The binder covered a surface where a helix bearing several acidic side chains lay beside a pair of strands and their neighboring loops. That surface belonged to a DUF2249 domain-containing protein from Carboxydocella, and the binder was a nanobody. All structures and binding effects described here were predicted by computer, not measured in a laboratory.

Target sequence: MSDWQVDLRNLHGQKKVERVKEVVSQVGPVDTLNIVFDRVDPVFTDEVVDILEENGFAWQPKGSEEGYYIQARRLH

Starting nanobody: EVQLQASGGGLVQPGGSLRLSCAASGITGILDFMSWYRQAPGKQREVVATILYSGRKSYQDSVEGRFTISRDMAKNTVYLQMNSLKPEDTAVYFCNAFLSDEGHKEYWGQGTQVTVSS

The predicted pose of the binder on its target:
């Protein structure tokens, strides 16, 4: 079981999408993937969620004083 | 300042229905998402349903098809319609909201008890 983090805050446009696609292909069963955003963008959030669901992940948005992120786990 | 008020819990028989409400007040920005969580005795708090700003919804597998999350954006209120209730749905239900425009603030309401028992 591993914790993965993908930080999207320094990427732009399509590079964000490409980075998410790269990482989801590497995340194993029972691993946790945290995807960190600089700011909520509803259109982009939906794109990320589409990728997660297409790759068999459950997802939950979470907030903290340090930022906004989506926590995802591959379904068994 | 920002407050979440959850209500609508109660005692129902198996197969019954309840509708939970979570009203947010003191909001000066945009609600980025709202979720319902529940915590049964002796268990960890778990997410039940989430609605994103876009209207996209997510459900825990055990409640999908029975529970529906919805919202009234004019009132900053989310609802959880719970149908076909089972004893294993017994828990304290909490609402949660996140507002990034206000410094990435996460808010929790007080819980409302749902008890499903004969």
């Amino acid at each position: 079981m591993s914790d993965w983090q993908v930080d999207l805050r320094n990427l732009h446009g399509q590079k964000k999408v490409e980075r998410v696609k790269e990482v989801v292909s590497q995340v194993g069963p029972v691993d946790t993937l945290n995807i960190v955003f600089d700011r909520v963008d509803p259109v982009f959030t939906d794109e990320v969620v589409d990728i997660l669901e297409e790759n068999g992940f459950a997802w939950q948005p979470k907030g903290s004083e340090e930022g906004y992120y989506i926590q995802a786990r591959r379904l068994h | 300042e920002v407050q979440l008020q959850a209500s609508g819990g109660g005692l129902v028989q198996p197969g019954g229905s309840l509708r939970l409400s979570c009203a947010a007040s003191g909001i000066t920005g945009i609600l980025d998402f709202m979720s319902w969580y529940r915590q049964a005795p002796g268990k960890q708090r778990e997410v039940v349903a989430t609605i994103l700003y876009s209207g996209r919804k997510s459900y825990q597998d055990s409640v999908e098809g029975r529970f529906t999350i919805s919202r009234d954006m004019a009132k900053n209120t989310v609802y959880l319609q719970m149908n076909s209730l089972k004893p294993e749905d017994t828990a304290v239900y909490f609402c949660n909201a996140f507002l990034s425009d206000e410094g990435h603030k996460e808010y929790w309401g007080q819980g409302t008890q749902v008890t499903v028992s004969s």

Numbering is sequential along each chain and follows no antibody scheme; every substitution was in the binder. At the start, CDR2 reached from the target's helix to its strand at W59 to P61, while CDR1 and CDR3 met the strands farther along and the loop around target V40.

The first candidate changed F to L at position 33 in CDR1 and E to N at position 106 in CDR3. F33 had rested against target P61, K62 and Y68, while E106 only grazed target G63. Predicted binding was far weaker, and the starting design remained the incumbent. The candidate could not be placed reliably on the target. Loss of the aromatic ring was a plausible cause, though the two substitutions were not separated.

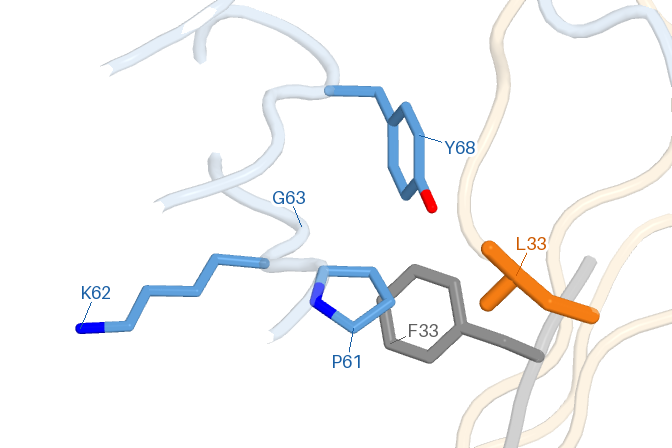
F to L at position 33, with the old side chain gray, the new one orange, and target P61, K62, G63 and Y68 blue. Dashes in these pictures mark polar contacts in a single prediction; the text counts only contacts that most of the models share.

Next came F to Y at position 98, a CDR3 residue lying against target G63 and Y68. Computed binding was about the same, and the incumbent stayed. The tyrosine kept both contacts and also reached target V40, suggesting room for a hydroxyl but little use for it.

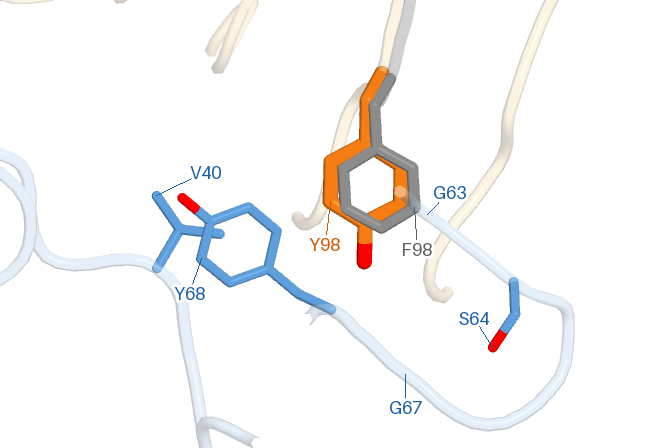
F to Y at position 98, with target V40, G63 and Y68.

R to T at position 56 in CDR2 was paired with F to I at position 98. R56 had touched target V49 and formed salt bridges with target D50 and E53; F98 had covered target G63 and Y68. This candidate scored far below the incumbent in predicted binding. No dependable complex emerged, so lost charge pairing and lost ring packing both remained possible explanations.

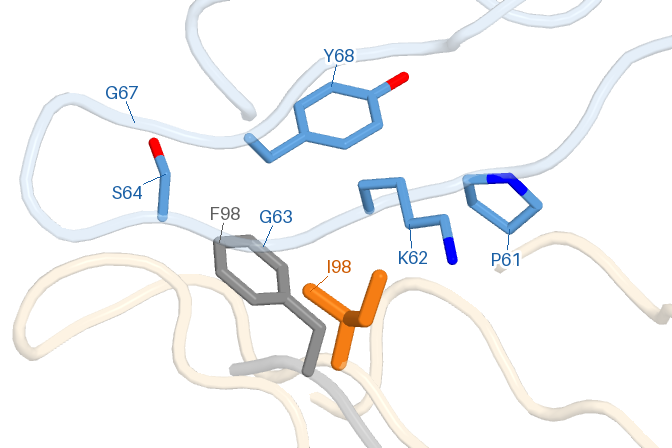
F to I at position 98, with target P61, G63 and Y68.

S to W at position 54 replaced a small CDR2 residue that had hydrogen-bonded to target D46. Predicted affinity increased greatly, and this candidate became the incumbent. W54 still hydrogen-bonded to D46 while lying against target V40, P42, T45 and D46. Binder R56 gained a salt bridge to that same aspartate and binder D61 reached target L75, although F98 lost target Y68. The indole probably helped by burying surface that serine could not reach while still offering a hydrogen bond donor.

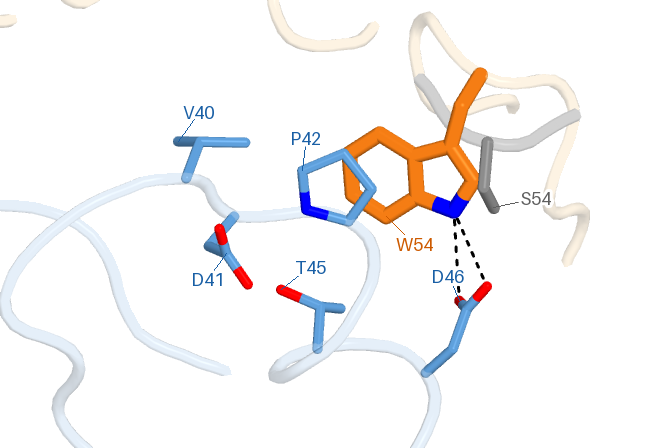
S to W at position 54, with target V40, P42, T45 and D46.

With W54 carried forward, a candidate combined D to F at position 32 in CDR1 with Y to I at position 53 in CDR2. The old residues had touched target V40 and P42, respectively. Computed binding went down. F32 met target V40 and Y68, but I53 made no consistent contact, so uncovering target P42 may have outweighed any gain.

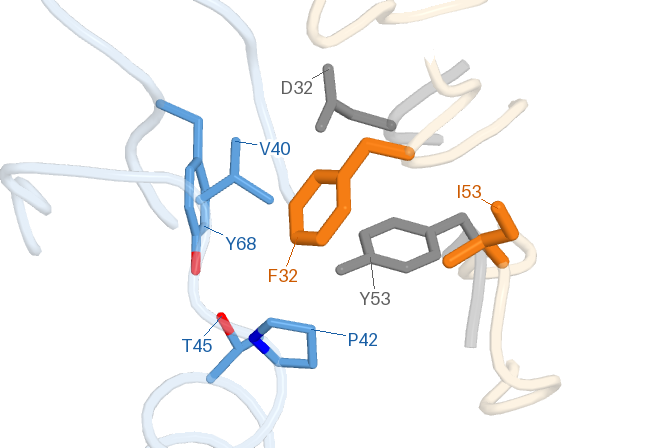
D to F at position 32 and Y to I at position 53, with target V40, P42 and Y68.

Another candidate carried L to Y at position 52 in CDR2 and F to L at position 98. L52 had sat against target W59 and P61, and F98 against target G63. Predicted affinity was essentially unchanged, and neither substitution was kept. Y52 added target V40, T45 and Y68, hydrogen-bonding to the last, while L98 only skimmed the surface. A gain at one position may have offset a loss at the other.

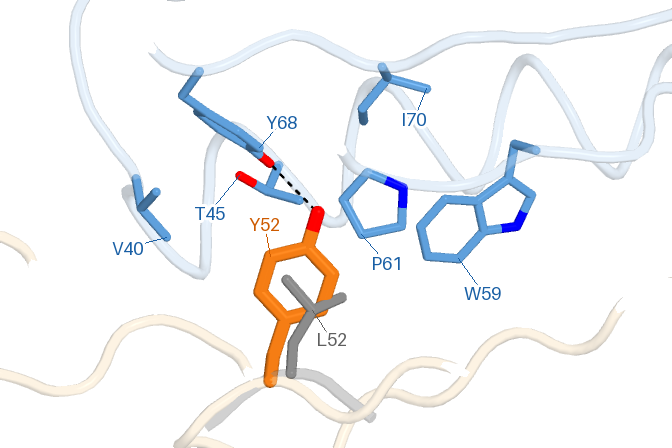
L to Y at position 52, with target V40, T45, W59, P61 and Y68.

L to I at position 52 came with E to Q at position 106, replacing the leucine on target W59 and P61 and the glutamate at the edge of target G63. The result was expected to be a much weaker binder. Yet I52 kept both partners, and Q106 hydrogen-bonded to the target's G63 backbone. Binder Y53 did lose target P42, but the contacts did not explain so large a drop.

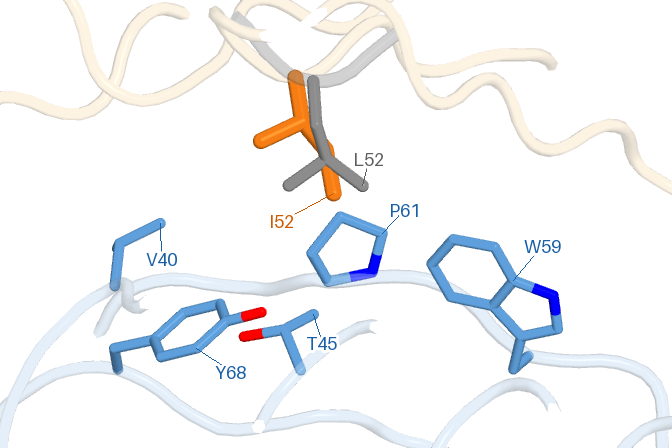
L to I at position 52, with target W59 and P61.

D to S at position 32 removed a negative charge lying against target V40. Computed binding stayed about level, and the incumbent was retained. Serine made the same contact, which suggested that the carboxylate contributed little there.

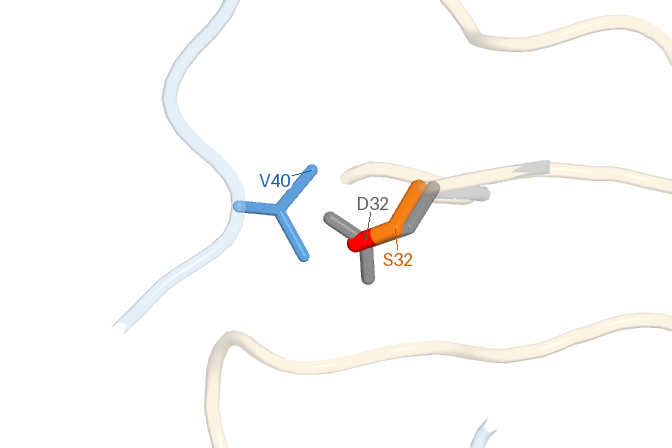
D to S at position 32, with target V40.

F to Y at position 33 was combined with Y to L at position 53. F33 had contacted target P61, K62 and Y68, and Y53 had contacted target P42. Predicted affinity decreased sharply. Y33 gained a hydrogen bond to the backbone of target G63 but lost target Y68, and L53 found no lasting partner. The new bond apparently could not make up for the packing lost at one or both sites.

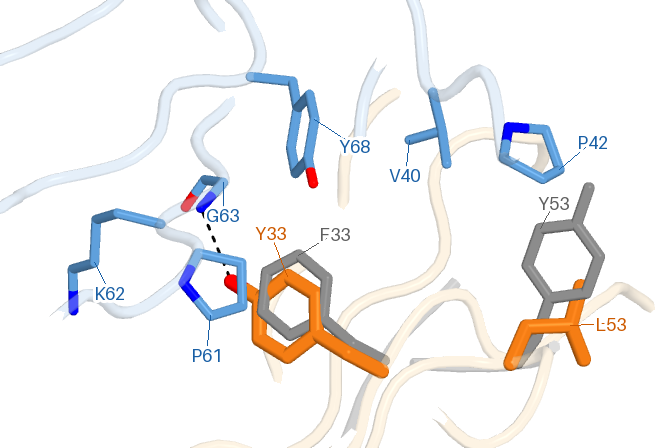
F to Y at position 33 and Y to L at position 53, with target P42, P61, G63 and Y68.

D to F at position 32 returned, now with H to N at position 104 in CDR3. D32 had touched target V40, and H104 had lain against target E65 and G67. Predicted binding was weaker. F32 again added target Y68, but N104 only brushed target S64 through G67, and binder Y53 lost target P42. Either loosening could have been responsible.

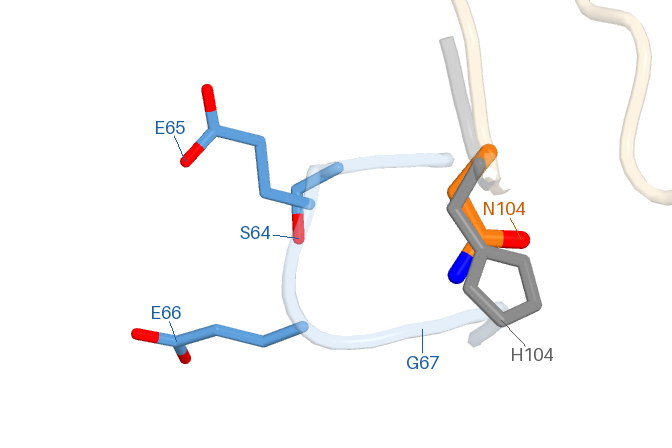
H to N at position 104, with target S64, E65, E66 and G67.

The next candidate changed S to T at position 58 in CDR2 and H to L at position 104. S58 had touched target W59 and hydrogen-bonded to its backbone; H104 had met target E65 and G67. Computed binding went up, and both substitutions joined the incumbent. T58 preserved the serine's interactions and added target Q60, while L104 kept only target E65. Threonine's extra methyl may have improved the fit against the strand, but its effect was not isolated.

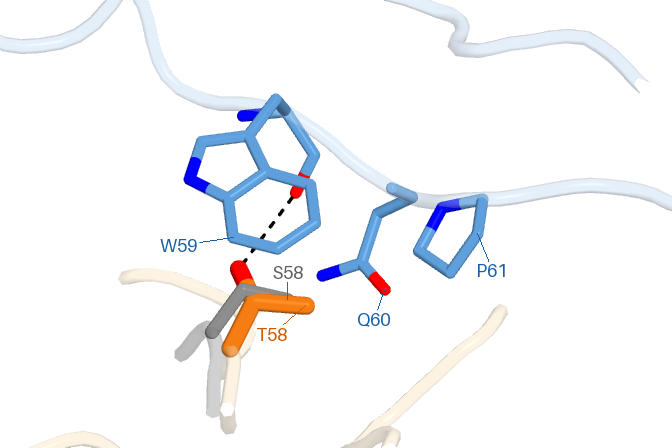
S to T at position 58, with target W59, Q60 and P61.

W to N at position 54 was tried with K to I at position 57. W54 had spread over target V40, D41, P42, T45 and D46, whereas K57 scarcely reached target W59. Predicted binding was much weaker. N54 hydrogen-bonded to target D46 and the P42 backbone but packed only against P42, and I57 stayed peripheral. Together with the earlier serine, this suggested that hydrogen bonds could not replace the indole's broad coverage.

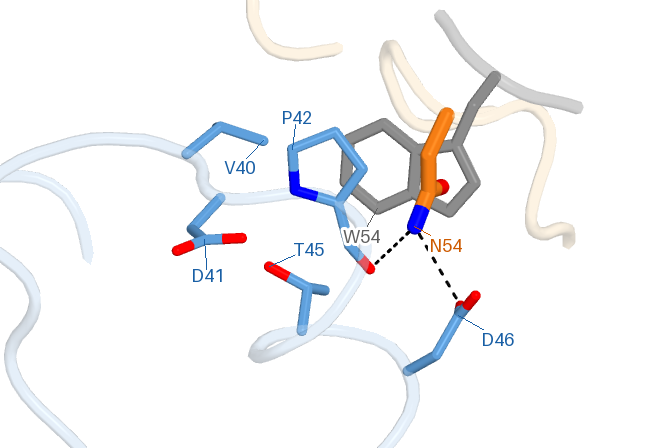
W to N at position 54, with target V40, P42, T45 and D46.

L to W at position 52 and L to F at position 104 enlarged two leucines, the first touching target W59 and P61 and the second target E65. Predicted affinity decreased. W52 added target T45 and a hydrogen bond to target Y68, and F104 added target G67. However, binder Y53 lost target P42 and binder R56 lost target W59, so the bulkier residue at 52 may have displaced its CDR2 neighbors.

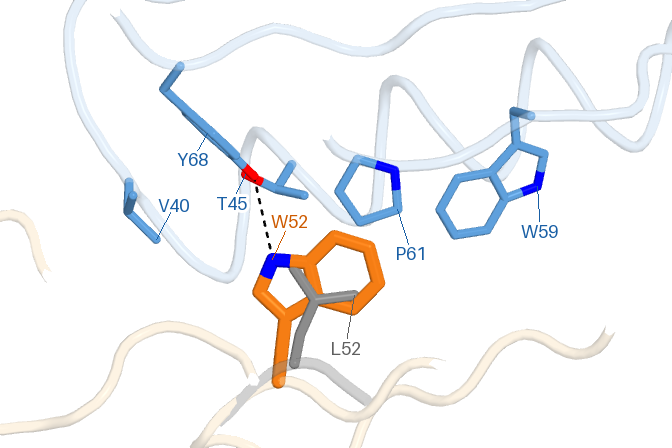
L to W at position 52, with target T45, W59, P61 and Y68.

R to Q at position 56 came with T to L at position 58. R56 had formed salt bridges with target D46, D50 and E53, while T58 had touched target W59 and Q60 and hydrogen-bonded to the W59 backbone. Computed binding went down steeply, and the binder's placement became uncertain. Glutamine lacks the charge and leucine the hydroxyl, so either loss could have undone the fit.

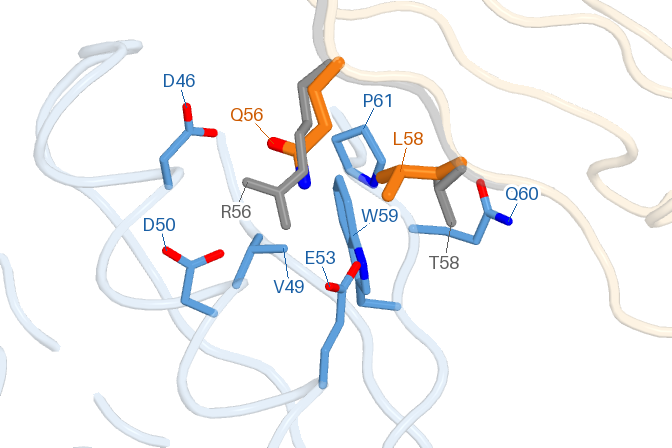
R to Q at position 56 and T to L at position 58, overlaid on the incumbent's pose, with target D46, D50, E53 and W59.

T to K at position 50 altered a CDR2 residue that had hydrogen-bonded to target Q60 and rested on target P61. This candidate was expected to be a far weaker binder. No trustworthy arrangement of the complex was found. A long, charged side chain probably could not fit where the compact threonine met the strand.

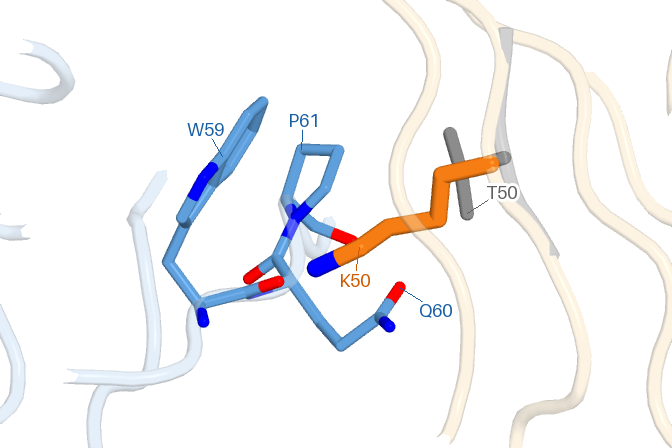
T to K at position 50, overlaid on the incumbent's pose, with target W59, Q60 and P61.

D to Y at position 32 was paired with E to S at position 106. D32 had contacted target V40, and E106 had lightly touched target G63 and S64. Predicted binding was stronger, making this the new incumbent. Y32 still met target V40, S106 remained marginal, and binder L104 gained target G67. These small shifts explained little. Removing negative charge near an acidic target might have helped, though serine at 32 alone had made no clear difference.

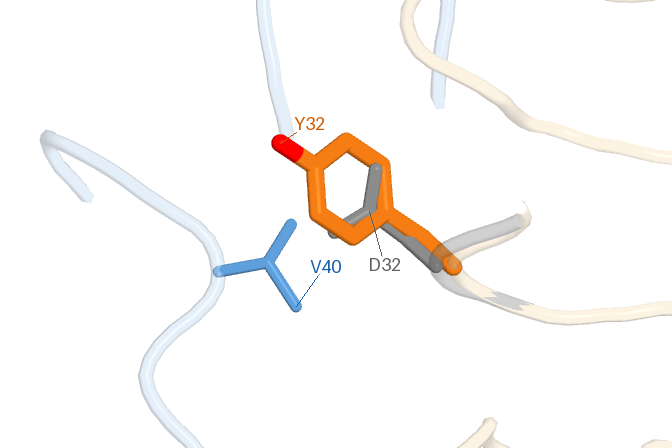
D to Y at position 32, with target V40.

R to T at position 56 was then combined with F to S at position 98. R56 had paired with target D46, D50 and E53 and touched target W59; F98 had lain over target G63, S64 and Y68. The candidate scored far below the incumbent in computed binding. It had no reliable docked position, plausibly because the salt bridges and a flat packing surface were removed together.

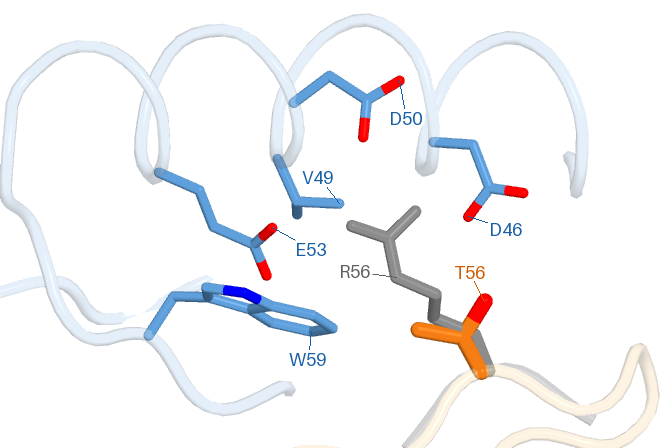
R to T at position 56, overlaid on the incumbent's pose, with target D46, D50, E53 and W59.

The best design overall carried D to Y at position 32, S to W at position 54, S to T at position 58, H to L at position 104 and E to S at position 106. Its interface was modelled with confidence, and it was expected to be a far stronger binder than the starting nanobody.

Final nanobody: EVQLQASGGGLVQPGGSLRLSCAASGITGILYFMSWYRQAPGKQREVVATILYWGRKTYQDSVEGRFTISRDMAKNTVYLQMNSLKPEDTAVYFCNAFLSDEGLKSYWGQGTQVTVSS

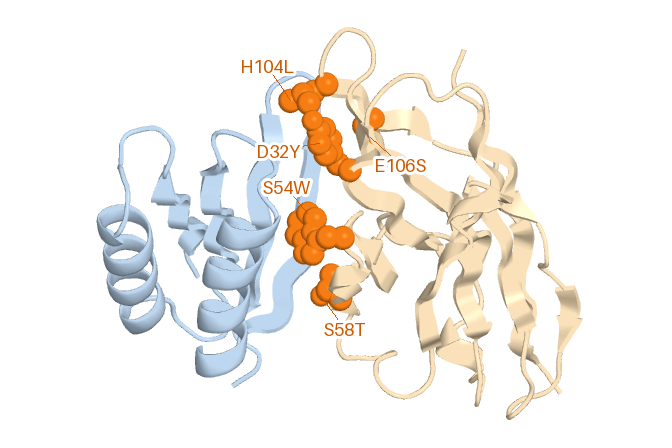
The whole final complex, with the target pale blue, the binder pale orange and the side chains that differ from the start as orange spheres.

The predictions favored a binder whose CDR2 spanned the target's helix and adjacent strand. The clearest gain came from tryptophan at 54, which covered target V40, P42 and T45 while hydrogen-bonding to target D46. Arginine at 56 complemented the target's acidic D46, D50 and E53. Along the strand, the preferred side chains were compact: threonines at 50 and 58 for hydrogen bonds to target Q60 and the W59 backbone, and leucine at 52 for nonpolar contact. Binder aromatics completed the interface, with F33 on target P61, K62 and Y68, Y53 on target P42, and F98 over target G63, where tyrosine was tolerated too. Position 32 accepted more varied chemistry.

The predictions disfavored lysine at 50 and small polar residues at 54. Every candidate that replaced binder F33, Y53 or R56 also lost predicted affinity, although each carried a second substitution. Extra contacts from larger rings at 52, likewise tried only in pairs, brought no net gain in computed binding.